Designing a minibinder for an excisionase family DNA-binding protein

The target is an excisionase family DNA-binding protein from Actinomycetes, possibly a single domain of it.

Target sequence: MATELVSQGKSLLVEAKERRQATELFAALAGHPERLAVESEERSVGLPPELARILATVVEVMARGGSVTIGSLPEELTTTVAAEQLGVSRPTLMKMIQTGEIPSHRKGTHHRLKLTDVLAFKRARIERQRKAFDELRALEEELDEN

Starting binder sequence: MTLKEFMDFLTEMGADMATAPEVEVVRDGNTVIFSIIYIDEDDGEEKTRKYFIEIDDPNGNLLFDQ

Computed backbone of the complex, before any changes:
Amino acid sequence: MATELVSQGKSLLVEAKERRQATELFAALAGHPERLAVESEERSVGLPPELARILATVVEVMARGGSVTIGSLPEELTTTVAAEQLGVSRPTLMKMIQTGEIPSHRKGTHHRLKLTDVLAFKRARIERQRKAFDELRALEEELDEN
Amino acid sequence: MTLKEFMDFLTEMGADMATAPEVEVVRDGNTVIFSIIYIDEDDGEEKTRKYFIEIDDPNGNLLFDQ
Repeated sequence: MATELVSQGKSLLVEAKERRQATELFAALAGHPERLAVESEERSVGLPPELARILATVVEVMARGGSVTIGSLPEELTTTVAAEQLGVSRPTLMKMIQTGEIPSHRKGTHHRLKLTDVLAFKRARIERQRKAFDELRALEEELDEN
Repeated sequence: MTLKEFMDFLTEMGADMATAPEVEVVRDGNTVIFSIIYIDEDDGEEKTRKYFIEIDDPNGNLLFDQ
């Protein structure tokens, strides 16, 4: 029941056959993601390097029996989808909206969030976490000196 | 979705990335988001097309973070 019934993504169906194919592919890559290529009809299409590295990780997850979900993100998100993207519960997101921590607007009786605002919030959160980590390291260095 | 549909999606995304003037990639643990930024030929405005890939490793140690 916990499967998300969301419009933004579809899970890749990984049955025993696909898992075996992923295991064989992962072994053939041997740590060289640039060996990945995609064929469309008569042509092999080379992958951009960053995409190739990401797909090598996806292949390894499939070989381990994990799951993969892909999709495109709409320009405006429901609170449910935005909460998923932010890694918070929907009630937590509602508090953030009510306090003004993240921009939103109403569409009828529902809040909607611009994708760009949600991504900006995620980036800002990551930067705050990095800054806090750096400050902790600096404090630790001061304590070691004393 | 099927494996074939997945590979077709990757082909489309890869073509977008190869031809776009700007691509941003954000890694956040088990999720990666690709933002393909382009200029819309019809109105000259900057537009963004976004794709995501989310994984769930049963062992919990494969992540996109660097």

The site combines an exposed strand edge, running from the target's S67 to L73, with hydrophobic patches on nearby helices. The 66-residue binder pairs its third strand with that edge and lays its helix alongside. None of these binders has been made or tested, so all structures and binding effects are computed predictions. Mutations are always in the binder, and each variant is compared with the working design, the best so far.

Problem: The binder's helix residue F9 rests on the target's I70 and G71. Does F9→I damage the interface?

Solution: No, predicted binding holds. Isoleucine loses G71 but keeps I70, which may be the contact that matters. The starting sequence remains the working design.

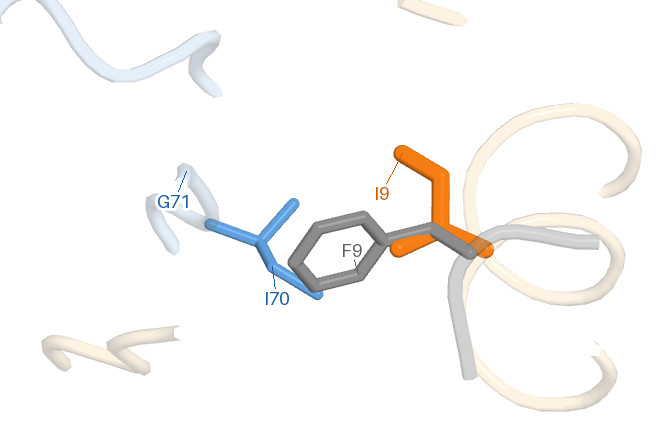
F9→I beside the target's I70 and G71, with the old side chain gray, the new one orange and target residues blue. In every panel, a dashed line is a polar contact in that particular model; a bond that most other predictions lack is treated as absent in the text.

Problem: The binder's Y51, in the third strand, touches the target's S72, and its loop residue F64 covers I54, T57 and V58. Suppose Y51→G + F64→V were present. Would this be a poorer binder?

Solution: Yes, a poorer one is predicted, with no reliable placement on the target. Glycine may loosen the strand, and valine offers less hydrophobic surface, but either mutation could be responsible. Neither is kept.

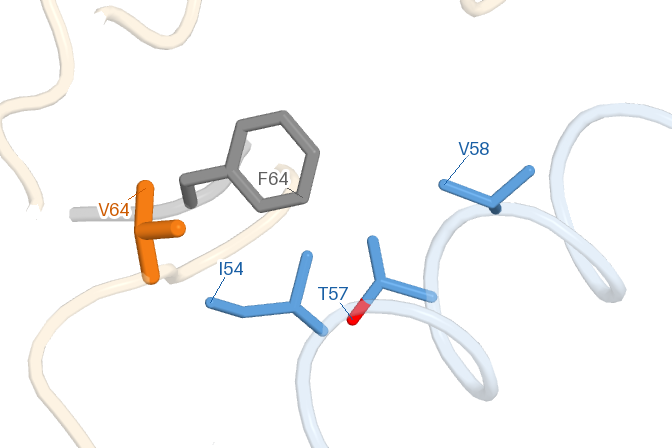
F64→V, laid onto the earlier design's pose, with the target's I54, T57 and V58.

Problem: In the binder's third strand, I53 lies against the target's I70, and D56 makes a backbone hydrogen bond with S67. True or false: with I53→M + D56→R, the binder no longer binds as well as the working design.

Solution: True, it is expected to bind far less well, and its position becomes uncertain. Methionine gives up the branching that suits a strand, while arginine reverses a charge near the target's R64. Either might disturb the pairing, and both are dropped.

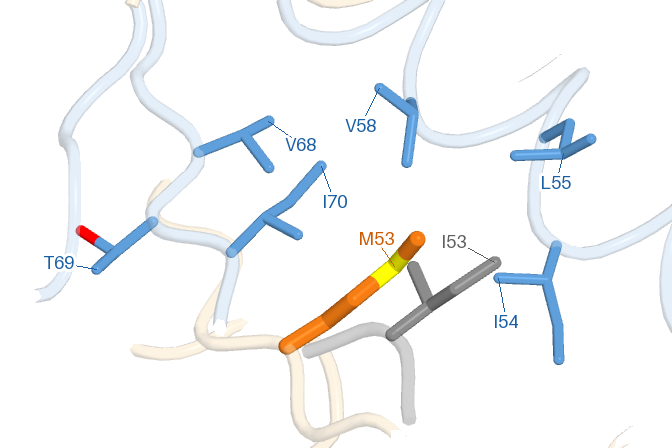
I53→M among the target's I54, L55, V58, V68, T69 and I70.

Problem: The binder's helix sets F6 against the target's L12 and I70. Would it bind better or worse after F6→L?

Solution: Worse, apparently, and the model finds no convincing pose. Leucine is still hydrophobic, so this spot probably needs the ring's size or flat shape. F6 stays.

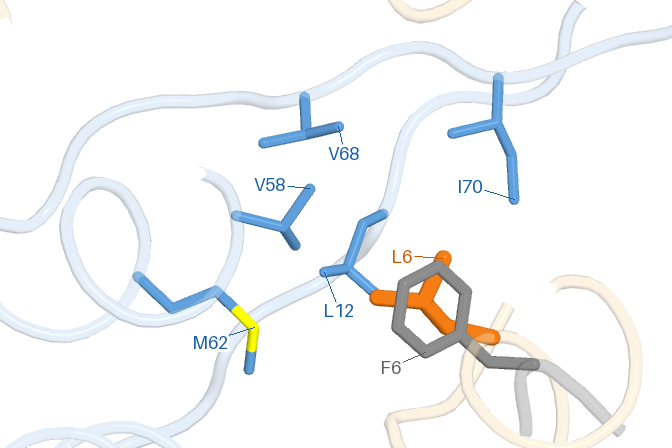
F6→L with the target's L12, V58, M62, V68 and I70.

Problem: The binder's D56 bonds to the target's S67 at the end of the strand pairing. Is D56→N an improvement over the working design?

Solution: No, it is predicted to be on par. The binder's nearby loop sheds some contacts, but the S67 bond survives, as expected for one made by the backbone. The negative charge seems dispensable. The working design is unchanged.

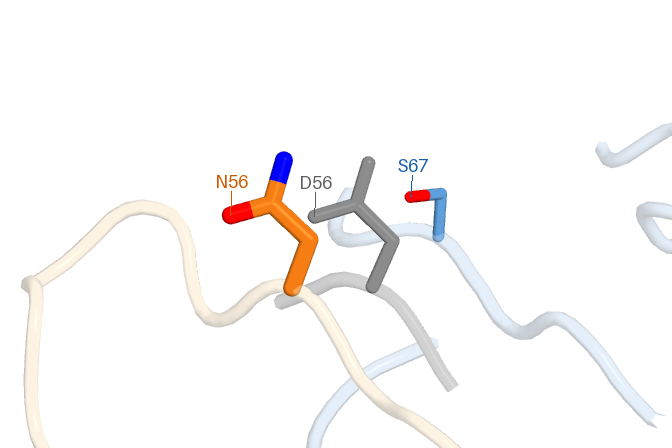
D56→N next to the target's S67.

Problem: The binder's helix residue G14 grazes the target's P48 and L51, and E54, in the third strand, pairs backbones with T69. Does G14→A + E54→R damage the interface?

Solution: No, it likely benefits binding. Arginine keeps the T69 bond and reaches the target's V6, while alanine adds faint contacts with V45, G46 and L47. Alanine may steady the helix and arginine's long chain may add packing, though their shares cannot be separated. Both join the working design.

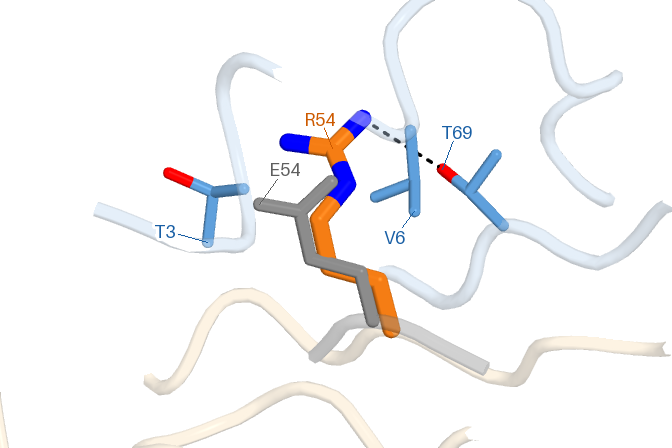
E54→R with the target's T3, V6 and T69.

Problem: In the binder's helix, L10 sits against the target's V38 and L55, and A14 brushes V45 through P48, plus L51. Suppose L10→E + A14→P were present. Would this be a poorer binder?

Solution: Yes, a much poorer one is predicted, with no dependable pose. Glutamate brings charge to a greasy patch, and proline interrupts helical hydrogen bonding. Either could explain the loss, and neither is kept.

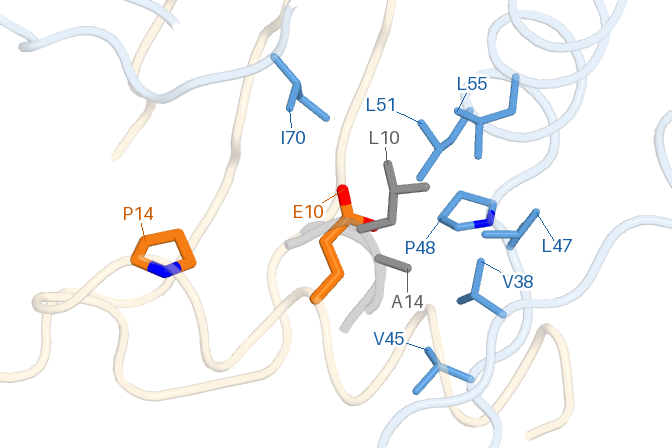
L10→E + A14→P, laid onto the earlier design's pose, with the target's V38, V45, L47, P48, L51, L55 and I70.

Problem: The binder's A18, further along the helix, only just reaches the target's P48. True or false: with A18→L, the binder no longer binds as well as the working design.

Solution: False; it is expected to bind just as well. Leucine settles against P48, but that contact may be too peripheral to matter. A18 stays.

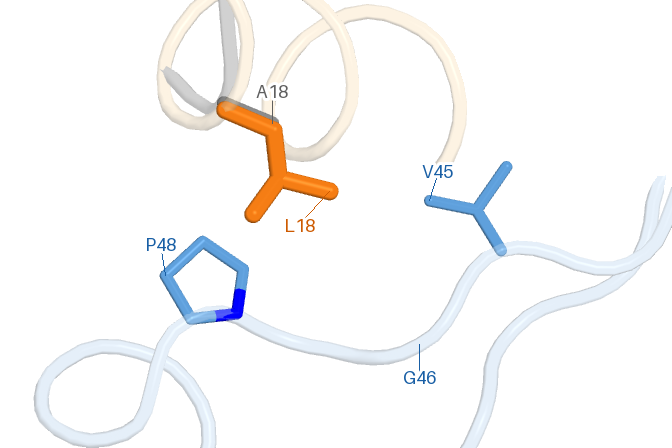
A18→L near the target's V45, G46 and P48.

Problem: Early in the binder's helix, L3 leans on the target's L12. Would binding be better or worse after L3→Q?

Solution: Neither, it should be similar in the model. Glutamine only skims the target's L12, E18 and Q21, suggesting a partly exposed position that tolerates polarity. L3 is retained.

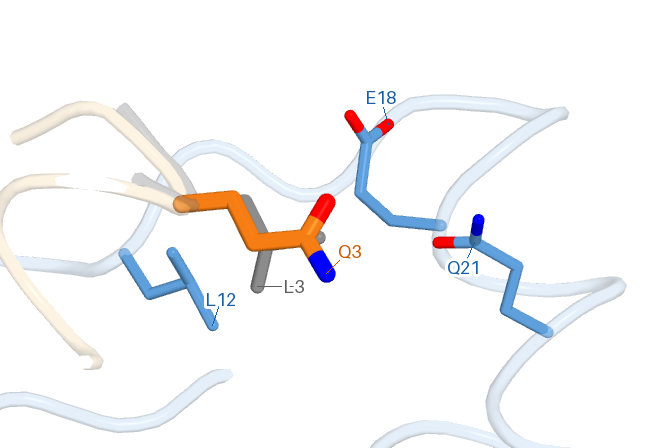
L3→Q with the target's L12, E18 and Q21.

Problem: The binder's I55, in the third strand, meets the target's V58 and V61. Is I55→V an improvement?

Solution: No, the prediction is on par. Valine is smaller but still branched and hydrophobic, and it reaches the same partners. I55 stays.

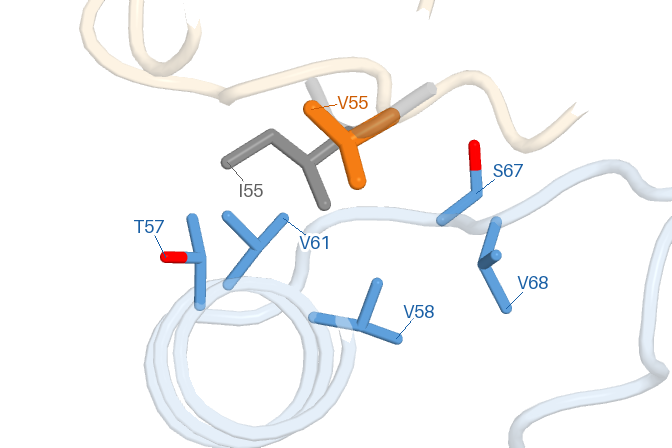
I55→V with the target's T57, V58, V61, S67 and V68.

Problem: The binder's F52 spreads from the third strand across the target's V6, G9 and T69 through L73, and pairs backbones with G71. Does F52→M damage the interface?

Solution: No, binding likely holds. Methionine keeps the G71 bond and packing on L73 but loses the rest, so the ring may matter less than its reach suggests. The working design keeps F52.

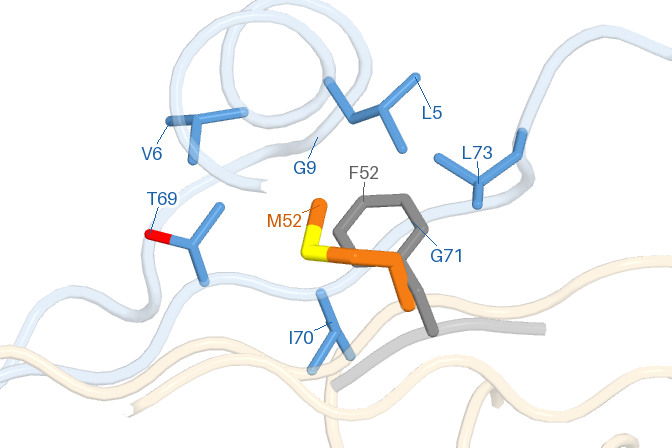
F52→M with the target's L5, V6, G9, T69, I70, G71 and L73.

Problem: The binder's K50, also in the third strand, bonds to the backbone of the target's L73 and touches L73 and L115. Suppose K50→H were present. Would this be a poorer binder?

Solution: No, a better one is predicted. Histidine keeps the same contacts, so they alone don't explain the gain. Nearby, the binder's D28 forms a salt bridge with the target's K122, I33 meets L119, and T48 hydrogen bonds to E75. The compact ring may let this region seat more closely. H50 is carried forward.

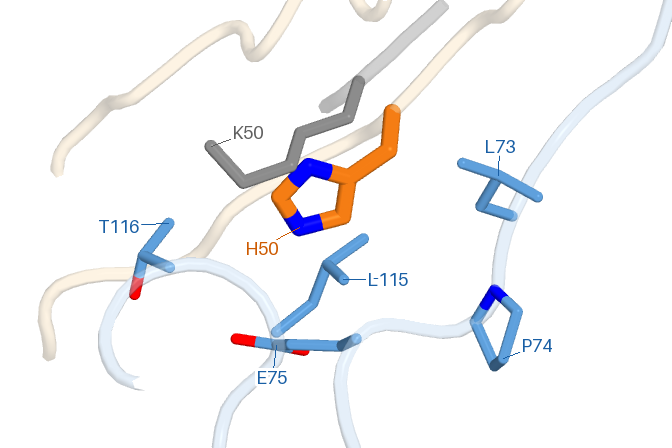
K50→H with the target's L73, P74, E75, L115 and T116.

Problem: The binder's helix residue T11 touches the target's R43 and V45. True or false: with T11→F, the binder no longer binds as well as the working design.

Solution: False; computed binding is about as good. The ring also covers the target's V38, E39, S40 and S44, but this largely polar surface may offer it little reward, and the binder's third strand loses some packing. T11 stays.

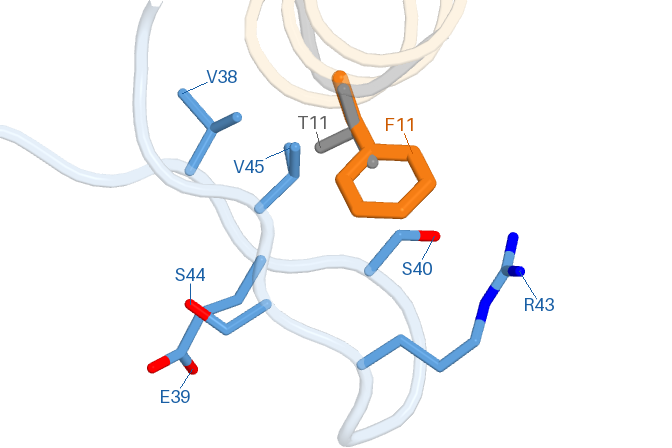
T11→F with the target's V38, E39, S40, R43, S44 and V45.

Problem: In the binder's second strand, I33 contacts the target's L73 and L119. Would binding be better or worse after I33→F?

Solution: Better, according to the prediction. Phenylalanine keeps both leucines and extends to the target's V6, probably filling this hydrophobic space more fully. The binder's V25 also gains a backbone hydrogen bond to the target's R123. F33 enters the working design.

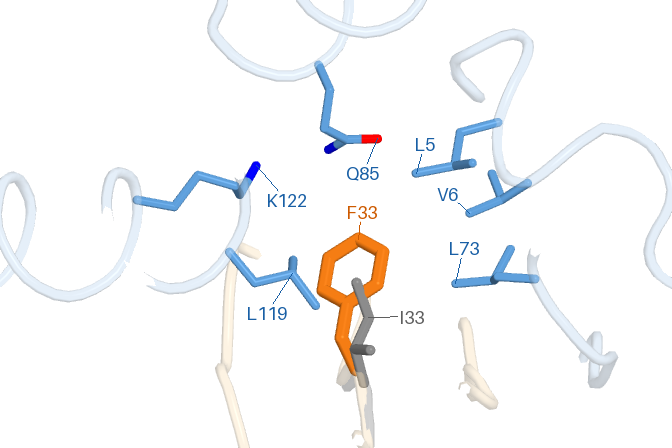
I33→F with the target's L5, V6, L73, Q85, L119 and K122.

Problem: The binder's F9 rests on the target's I70 and G71, and F33 spans V6, L73 and L119. Is F9→I + F33→I an improvement?

Solution: No, it is a predicted step backward. Position 9 loses the target's G71, and position 33 loses V6. Since F9→I alone was harmless in the starting design, and this variant undoes the previous gain, the ring at 33 is the likelier cause. Both phenylalanines stay.

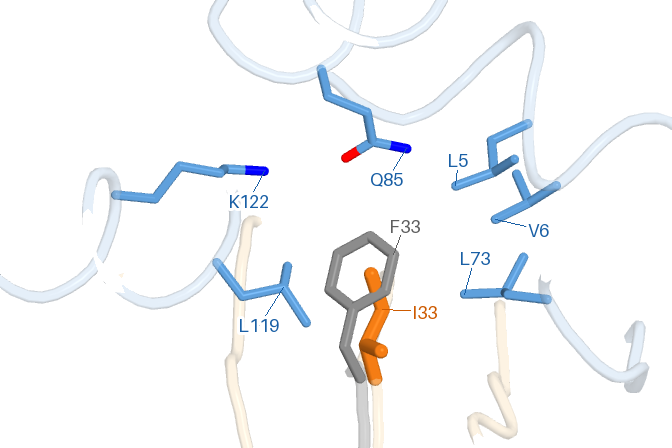
F33→I with the target's L5, V6, L73, Q85, L119 and K122.

Problem: The binder's V26, in the first strand, lies against the target's L119 and R123, and its loop residue F64 covers I54 and T57. Does V26→Y + F64→V damage the interface?

Solution: Yes, predicted binding suffers badly. Tyrosine keeps the same partners, but the neighboring V25 loses its bond to the target's R123. V64 finds no lasting contact, and the binder's P58 loses the target's R64 and G65. Crowding at 26, a loosened loop, or both may be responsible. Neither mutation is kept.

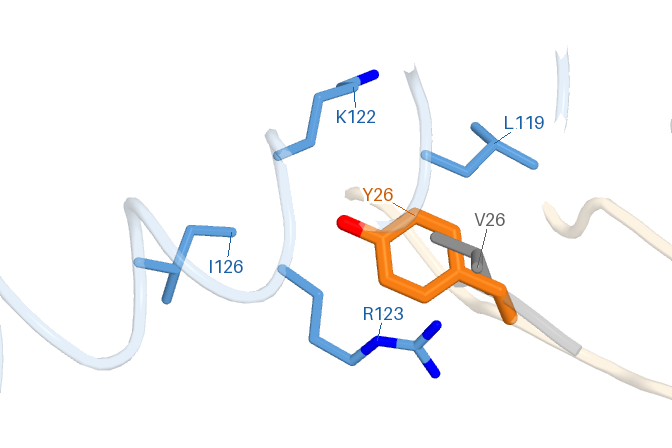
V26→Y with the target's L119, K122, R123 and I126.

The best design overall carries G14→A + I33→F + K50→H + E54→R. It is predicted to bind far better than the start, with a confidently modelled interface.

Final sequence: MTLKEFMDFLTEMAADMATAPEVEVVRDGNTVFFSIIYIDEDDGEEKTRHYFIRIDDPNGNLLFDQ

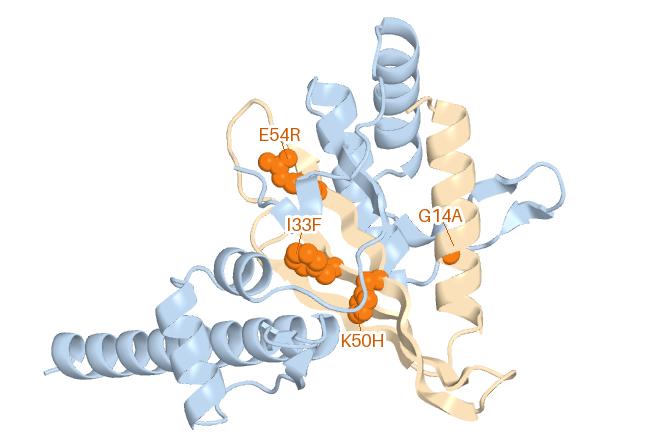
The final complex, with the target pale blue, the binder pale orange and side chains that differ from the start as orange spheres.

The predictions favor a binder that pairs its backbone with the target's S67, T69, G71 and L73, using positions 56, 54, 52 and 50, with hydrophobic packing on either side. The clearest side-chain preferences are phenylalanine at 6 against the target's L12 and I70, phenylalanine at 33 among V6, L73 and L119, and histidine at 50 beside L115. Alanine at 14 and arginine at 54 are favored as a pair. Positions 9, 52 and 55 accept other hydrophobic residues, 3 tolerates glutamine, 56 tolerates asparagine, and extra bulk at 11 or 18 brings no expected gain.

The predictions argue against shrinking the rings at 6 and 33. On evidence from paired mutations only, they also discourage charge at 10, proline at 14, tyrosine at 26, glycine at 51, methionine at 53 with arginine at 56, and valine at 64, which appears in both losing variants that alter that loop.